User: My target is an ACB domain-containing protein from Basidiomycota, and my binder is a nanobody. Where do they meet?

Target: MRYTSAQFDKAVATVGQLPKDGPVKPSQPDQLVFYGLYKQATVGDVNTSRPGMMDFVGKAKWDAWKNNEGLSSDDAKSKYVEAFLDILAKNDNEEGAKYKAEIEFA

Starting binder: QLQLVESGGGLVQAGGSLRLSCTASGSSDKMGWFRQGPGKEREFVASIVVSSGSTYYVDSVKGRFTISRDNAKNTLYLQMNSLKSEDTAVYYCAALRIISGTSKRHWGKGTRVTVSS

Co-folded model of the target and the binder:
Amino acid sequence: MRYTSAQFDKAVATVGQLPKDGPVKPSQPDQLVFYGLYKQATVGDVNTSRPGMMDFVGKAKWDAWKNNEGLSSDDAKSKYVEAFLDILAKNDNEEGAKYKAEIEFA
Amino acid sequence: QLQLVESGGGLVQAGGSLRLSCTASGSSDKMGWFRQGPGKEREFVASIVVSSGSTYYVDSVKGRFTISRDNAKNTLYLQMNSLKSEDTAVYYCAALRIISGTSKRHWGKGTRVTVSS
């Protein structure tokens, strides 16, 4: 499903402000998916060299970004929103329902 | 240019009831109610999927508020029972139209609800 830039912006802000002790807890792989799609949406195709030795976090982030190569900004934004809404759909809780509605109506 | 007009707001004592209405100028895929209390950000209250009738509520209103829709009148309702002072807010009707896989959001102007103790 296609989402707007406003919905993308709301999803990004929501993900970045999730309480540590709240019921919505993206996994480390989920966080990398969000990072890669965010970079594709806001910058475009990967435009840096893959980080070198000893930078394991940097390599993971770069790989997550590279994985989206070729996606348009609008498609990457839509995939970001979809990925977060899929996480919310896995849990039936008040906080998740609130985030879903706020993003859908953004 | 979908237009949404809310009505039914007013002053009510705690424990009382009030029914909000929102008349839409056209069809939509999802509708909902949001509210904005004094000095607060707008927050989600309830939503309904127009085709299925599936409803969703924030936990703070579950069991007290009921969202519904009258298709013949193209009107969304929010029945608010057991009102509390913290329910005091401007209530906004919202609608989503999905066209060719793209969603567009529309807001009403709002209706004020004041709950006195």

Expert: The site combines the target's N-terminal segment, Met1 to Gln7, with its C-terminal helix and flanking loops, Asp92 to Ala106. Numbering runs sequentially along each chain, without an antibody scheme. The structures and binding effects described here, however plausible, are computed rather than measured.

User: Binder Arg105 lies against target Phe105 and Ala106, hydrogen bonding to the former's backbone. What outcome would you anticipate from R105S?

Expert: A large predicted improvement, making this the parent, the design that further substitutions build on. Serine keeps the Phe105 contact and bonds to both target residues' backbones. Binder Lys30 now meets target Phe105, binder Trp107 bonds to that residue's backbone, and binder Ser103 pairs backbones with target Arg2. The smaller side chain probably lets the surfaces settle closer.

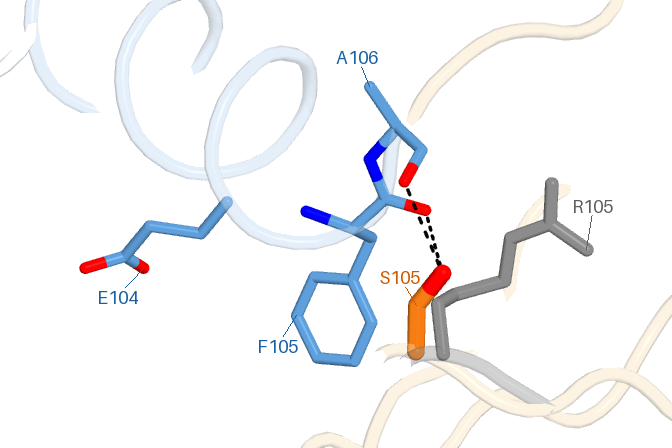
R105S near target Glu104, Phe105 and Ala106, with the old side chain gray, the new one orange and target residues blue. Only one of the repeated predictions is pictured each time, with dashes for its possible hydrogen bonds; the text counts only contacts that most of the models share.

User: Should S105K, replacing that serine and its bonds to target Phe105 and Ala106, be avoided?

Expert: Yes, predicted binding drops sharply. Lysine touches both residues but bonds only to Ala106, and the contacts just gained elsewhere vanish. A long side chain seems to hold the partners apart again.

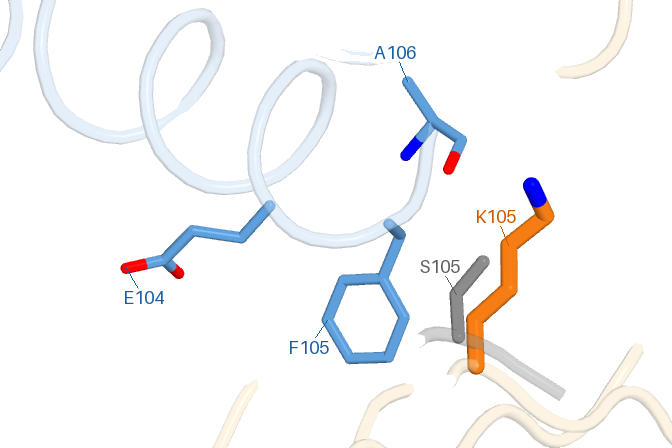
S105K beside target Glu104, Phe105 and Ala106.

User: Binder Ala94 rests against target Phe105. Does A94Y strengthen binding?

Expert: No, predicted binding gets much weaker, and the binder cannot be placed reliably. There is probably no room for a second ring here.

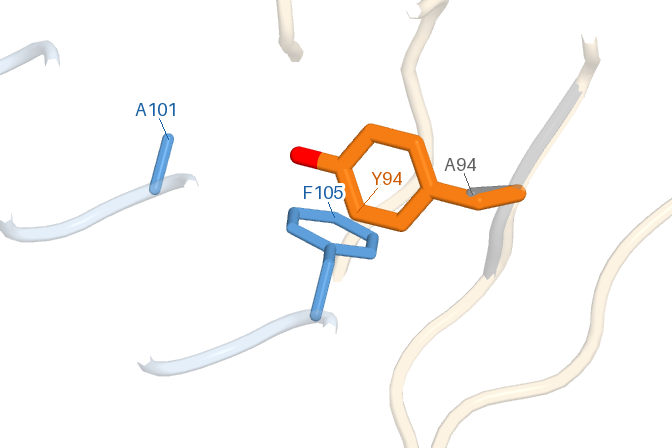
A94Y laid onto the parent's pose, with target Ala101 and Phe105.

User: Binder Ala95 only grazes target Phe105. Does the A95M variant bind more tightly than the parent?

Expert: No, computed binding is essentially unchanged, so alanine stays. Methionine also just grazes the ring, suggesting that its extra length adds little to the interface. The backbone bond from binder Ser103 to target Arg2 is lost without evident cost.

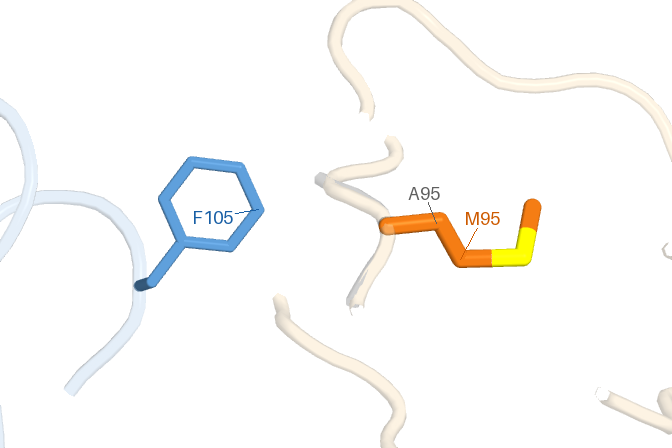
A95M with target Phe105.

User: Binder Thr102 makes marginal contact with target Arg2. What would you expect from T102L?

Expert: Essentially no change in predicted binding. Leucine lies more fully against Arg2, but that apparently earns little, and the parent stays.

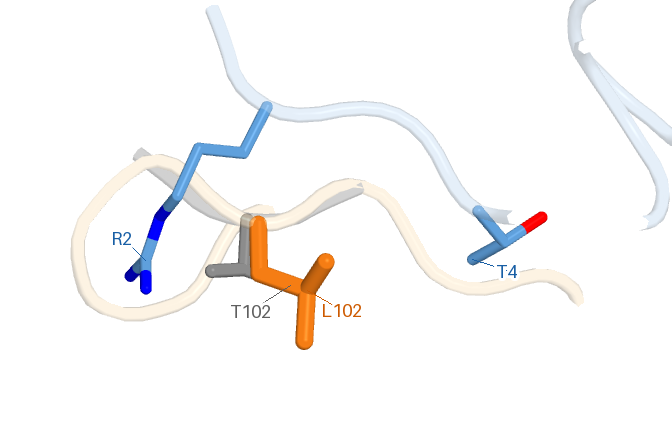
T102L near target Arg2 and Thr4.

User: Binder Leu96 sits against target Glu104 and Phe105. Should I steer clear of L96F?

Expert: Yes, modelled binding falls steeply, and no dependable pose emerges. The larger, rigid ring may crowd a spot that leucine fits.

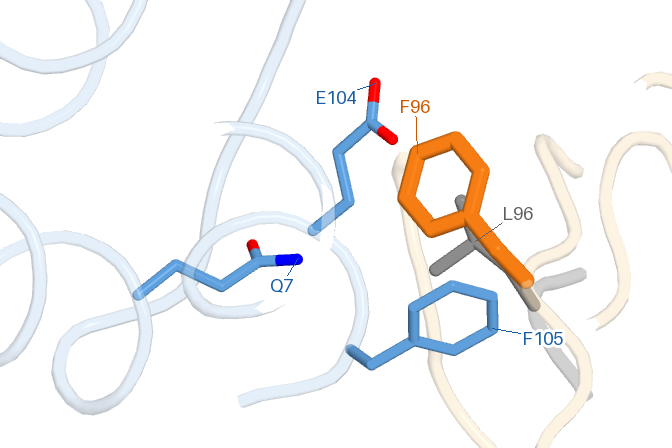
L96F with target Gln7, Glu104 and Phe105.

User: Returning to binder Ala94, against target Phe105, does A94V strengthen binding?

Expert: No, predicted binding stays about the same, and alanine is retained. Valine preserves the contact, so the position seems to accept modest growth, though not tyrosine's bulk.

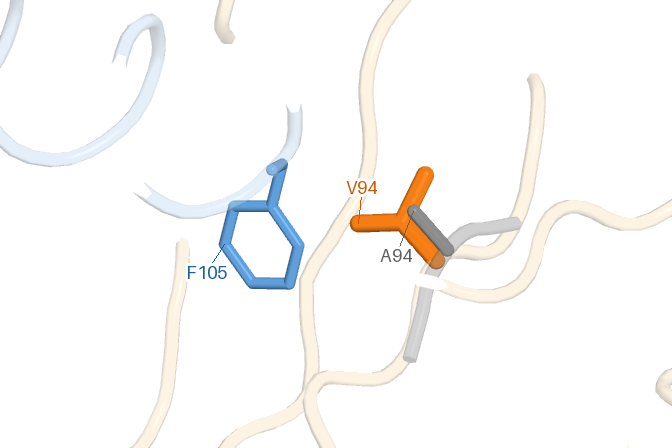
A94V beside target Phe105.

User: With binder Thr102 still just brushing target Arg2, does T102I bind more tightly than the parent?

Expert: No, computed binding is essentially unchanged. Like leucine, isoleucine adds contact with Arg2 to no apparent benefit.

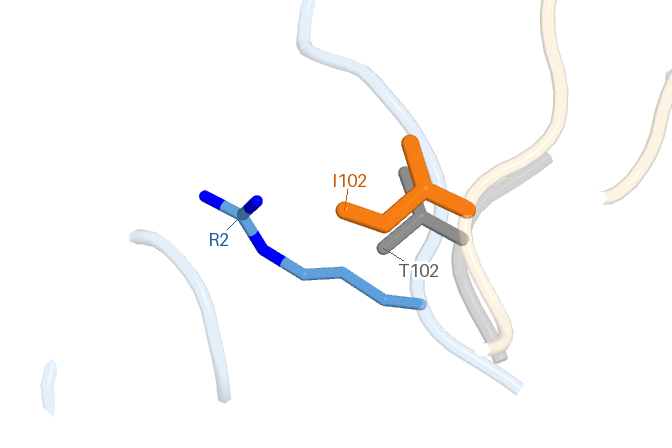
T102I beside target Arg2.

User: Binder Lys30 forms a salt bridge with target Glu104, touches target Phe105 and lies near the like charge of target Lys100. What do you anticipate from K30L?

Expert: A large predicted decline, with no trustworthy placement of the binder. Leucine cannot form a salt bridge, and that loss probably outweighs any relief from repulsion.

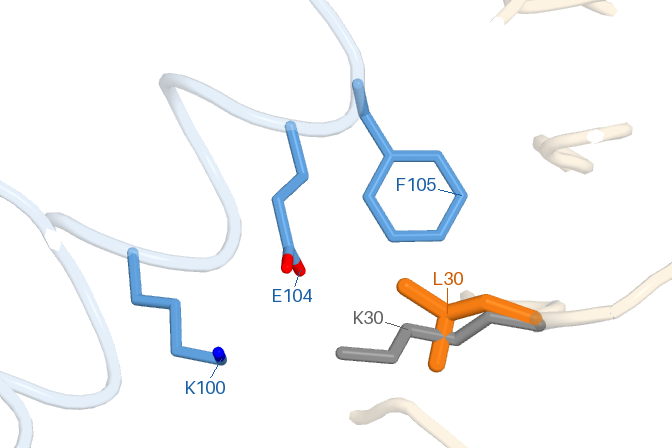
K30L laid onto the parent's pose, with target Lys100, Glu104 and Phe105.

User: Should T102V be avoided, given binder Thr102's faint contact with target Arg2?

Expert: Not necessarily; it is predicted to be neutral, and threonine stays. Valine rests against Arg2, again suggesting that hydrophobic contact here offers this parent little.

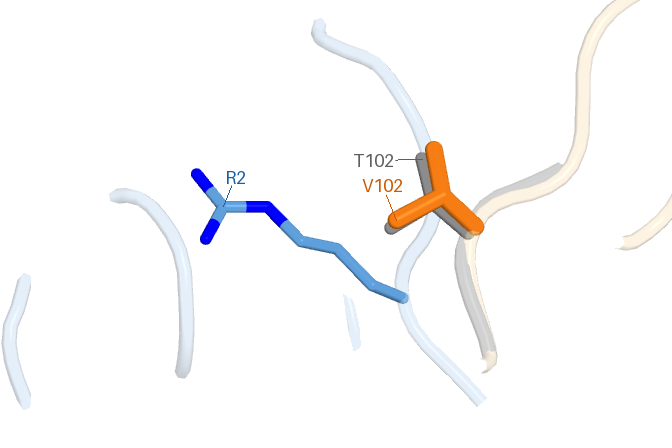
T102V beside target Arg2.

User: Binder Ser103 pairs backbones with target Arg2, touches target Tyr3 and hydrogen bonds to target Gln7. Does S103P strengthen binding?

Expert: Yes, it strengthens predicted binding and joins R105S in the parent. Proline nestles against target Met1 and Tyr3, and its backbone bonds to Gln7. The pairing with Arg2 goes, but binder Thr102 now bonds to that residue's backbone. Binder Trp107 loses its bond to target Phe105. Proline's ring restricts the backbone, and may hold the loop in a shape that suits the target's N-terminus.

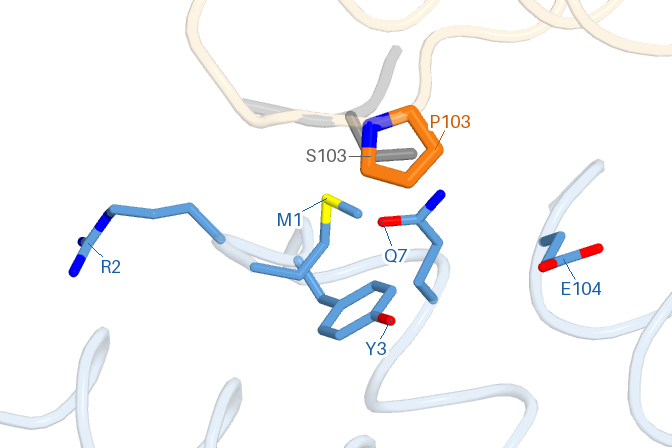
S103P among target Met1, Arg2, Tyr3, Gln7 and Glu104.

User: Binder Thr102 now lies against target Arg2 and bonds to its backbone. Does T102I bind more tightly than this parent?

Expert: No, predicted binding is far weaker. Isoleucine hardly reaches Arg2 and loses the bond. The bonds from binder Pro103 to target Gln7 and from binder Ser105 to target Ala106 go too. Threonine's hydroxyl apparently matters once proline is next door, so a substitution that was neutral becomes costly.

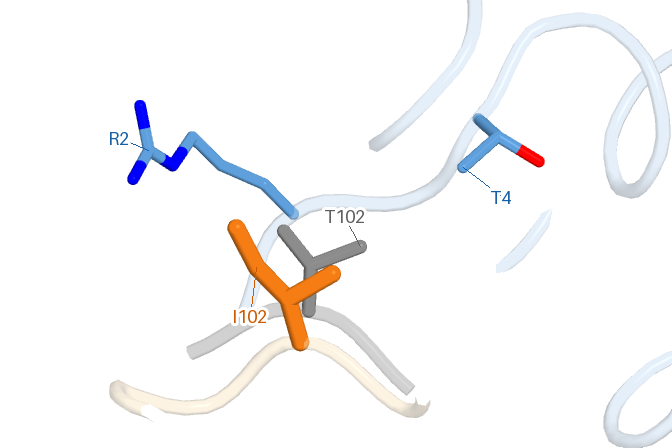
T102I near target Arg2 and Thr4.

User: Binder Ser105 touches target Phe105 and bonds to the target backbone there and at Ala106. What would you expect from S105I?

Expert: A steep decline in predicted binding, without a reliable pose. Isoleucine is bulkier and has no hydroxyl. Taken with arginine and lysine, it suggests that this position needs something small and polar.

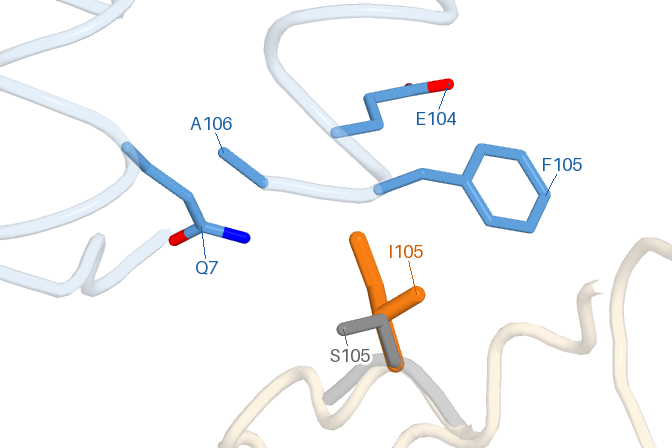
S105I laid onto the parent's pose, with target Gln7, Glu104, Phe105 and Ala106.

User: Binder Lys30 still bridges to target Glu104 and touches target Phe105. Should K30R be avoided?

Expert: Yes, modelled binding drops. Arginine keeps the salt bridge, but loses the Phe105 contact and sits near positively charged target Lys100. Charge alone seems insufficient, and lysine's slimmer tip may fit better.

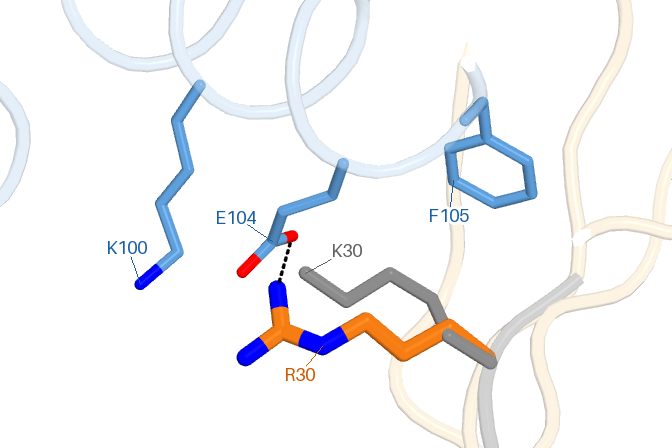
K30R with target Lys100, Glu104 and Phe105.

User: Binder Gly32 scarcely reaches target Phe105. Does G32A strengthen binding?

Expert: Yes, predicted binding improves, and the substitution is carried into the parent. Alanine's methyl group meets Phe105, probably filling a small gap beside the ring.

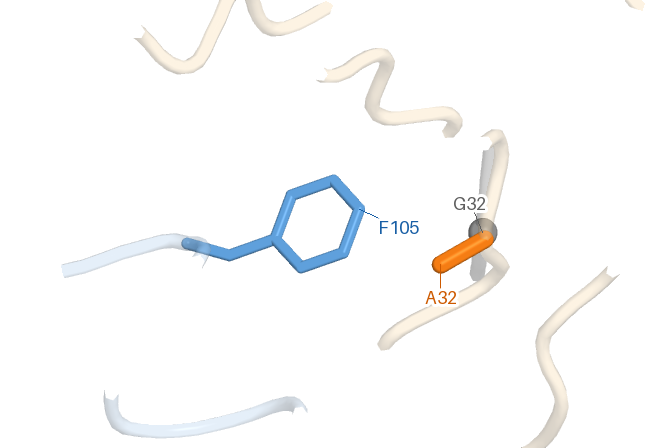
G32A beside target Phe105.

User: With binder Ala32 now against target Phe105, does A32V bind more tightly than the parent?

Expert: No, computed binding is essentially unchanged, so alanine stays. Valine keeps the contact, while binder Tyr56 gains contacts with target Asp92 and Glu94, including a hydrogen bond to Asp92. However, binder Lys30 leaves target Phe105, and binder Gly101 and Thr102 lose their bonds to target Arg2. The binder may shift, trading one edge of the site for the other.

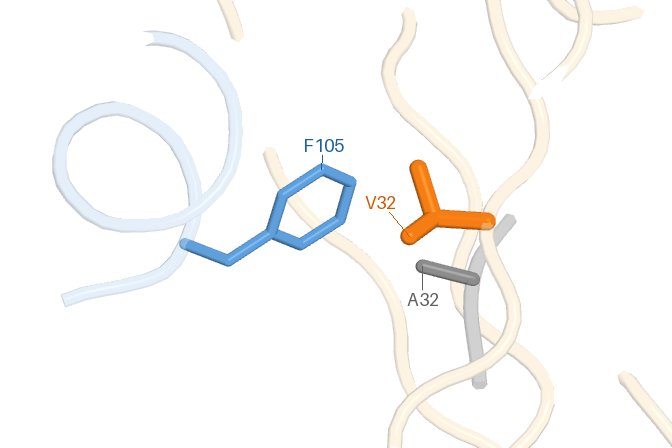
A32V beside target Phe105.

User: In the parent carrying Ala32, binder Thr102 still touches target Arg2 and bonds to its backbone. What do you anticipate from T102I in this trial?

Expert: A predicted decline. Isoleucine only skims Arg2, without the hydrogen bond, and binder Pro103 again loses its bond to target Gln7. The missing hydroxyl remains the likely cause.

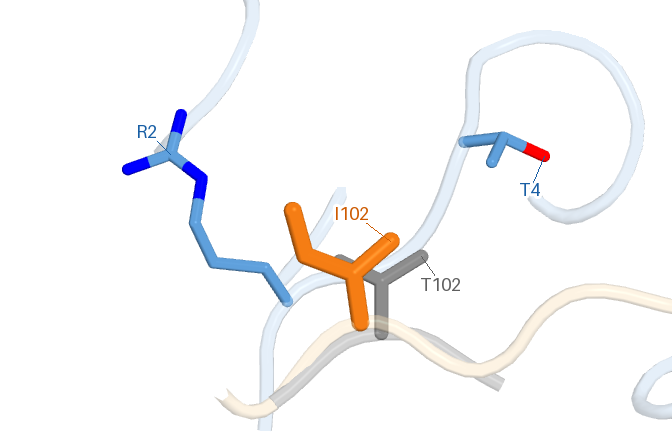
T102I with target Arg2 and Thr4.

User: Should T102V be avoided at that same threonine, bonded to target Arg2?

Expert: Yes, predicted binding drops. Valine stays against Arg2 but cannot make the bond, and binder Pro103's bond to target Gln7 also goes. Since valine is nearly threonine's shape, this points to the hydroxyl more than to size.

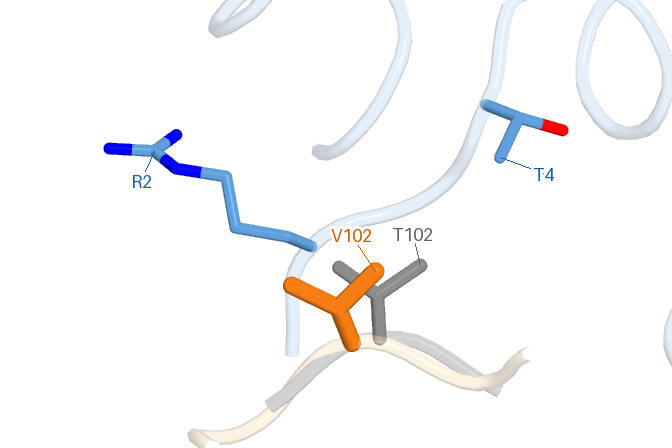
T102V with target Arg2 and Thr4.

User: Binder Tyr56 leans on target Ala97. Does Y56V strengthen binding?

Expert: No, modelled binding stays about the same, and tyrosine remains. Valine also reaches Ala97, so the aromatic ring seems dispensable.

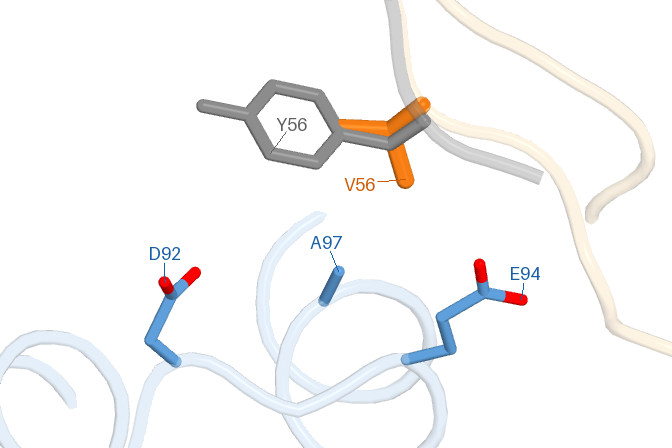
Y56V near target Asp92, Glu94 and Ala97.

User: Which design comes out best overall?

Expert: The one carrying R105S, S103P and G32A. It is predicted to bind far better than the starting design, and its interface is modelled with confidence.

Final binder: QLQLVESGGGLVQAGGSLRLSCTASGSSDKMAWFRQGPGKEREFVASIVVSSGSTYYVDSVKGRFTISRDNAKNTLYLQMNSLKSEDTAVYYCAALRIISGTPKSHWGKGTRVTVSS

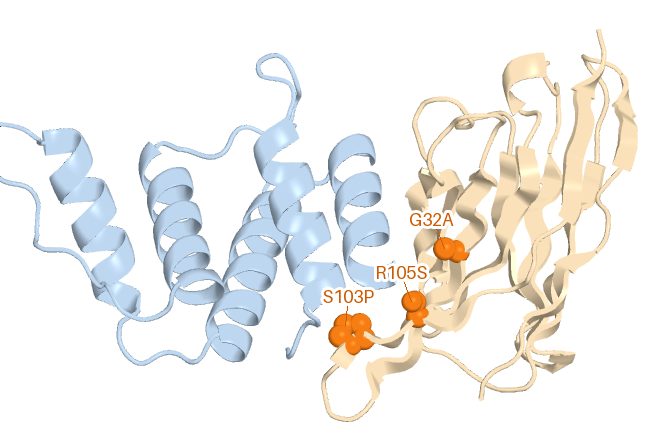
The whole final complex, with the target pale blue, the binder pale orange and side chains that differ from the start as orange spheres.

User: So what does this target want from a binder?

Expert: The predictions favor a snug pocket around target Phe105, lined by binder Ala32, Phe34, Ala94, Leu96 and Trp107. Alanine or valine suits binder positions 32 and 94, and leucine suits 96. At the rim, they favor lysine at binder position 30, pairing with target Glu104, and a small serine at 105, bonding to the target's backbone.

Along the target's N-terminus, they favor proline at binder position 103 together with threonine at 102, which joins binder Gly101 in bonding to the backbone of target Arg2. Binder Ile98 on target Met1, binder Phe44 on target Lys98 and Ala101, and binder Lys62's salt bridge to target Glu94 also appear in the model, though no trial tests them. Binder positions 56 and 95 tolerate the substitutions tried.

In the binder, the predictions argue against aromatic rings at 94 or 96, long or bulky side chains at 105, leucine or arginine at 30, and hydrophobic replacements for Thr102 once Pro103 is in place.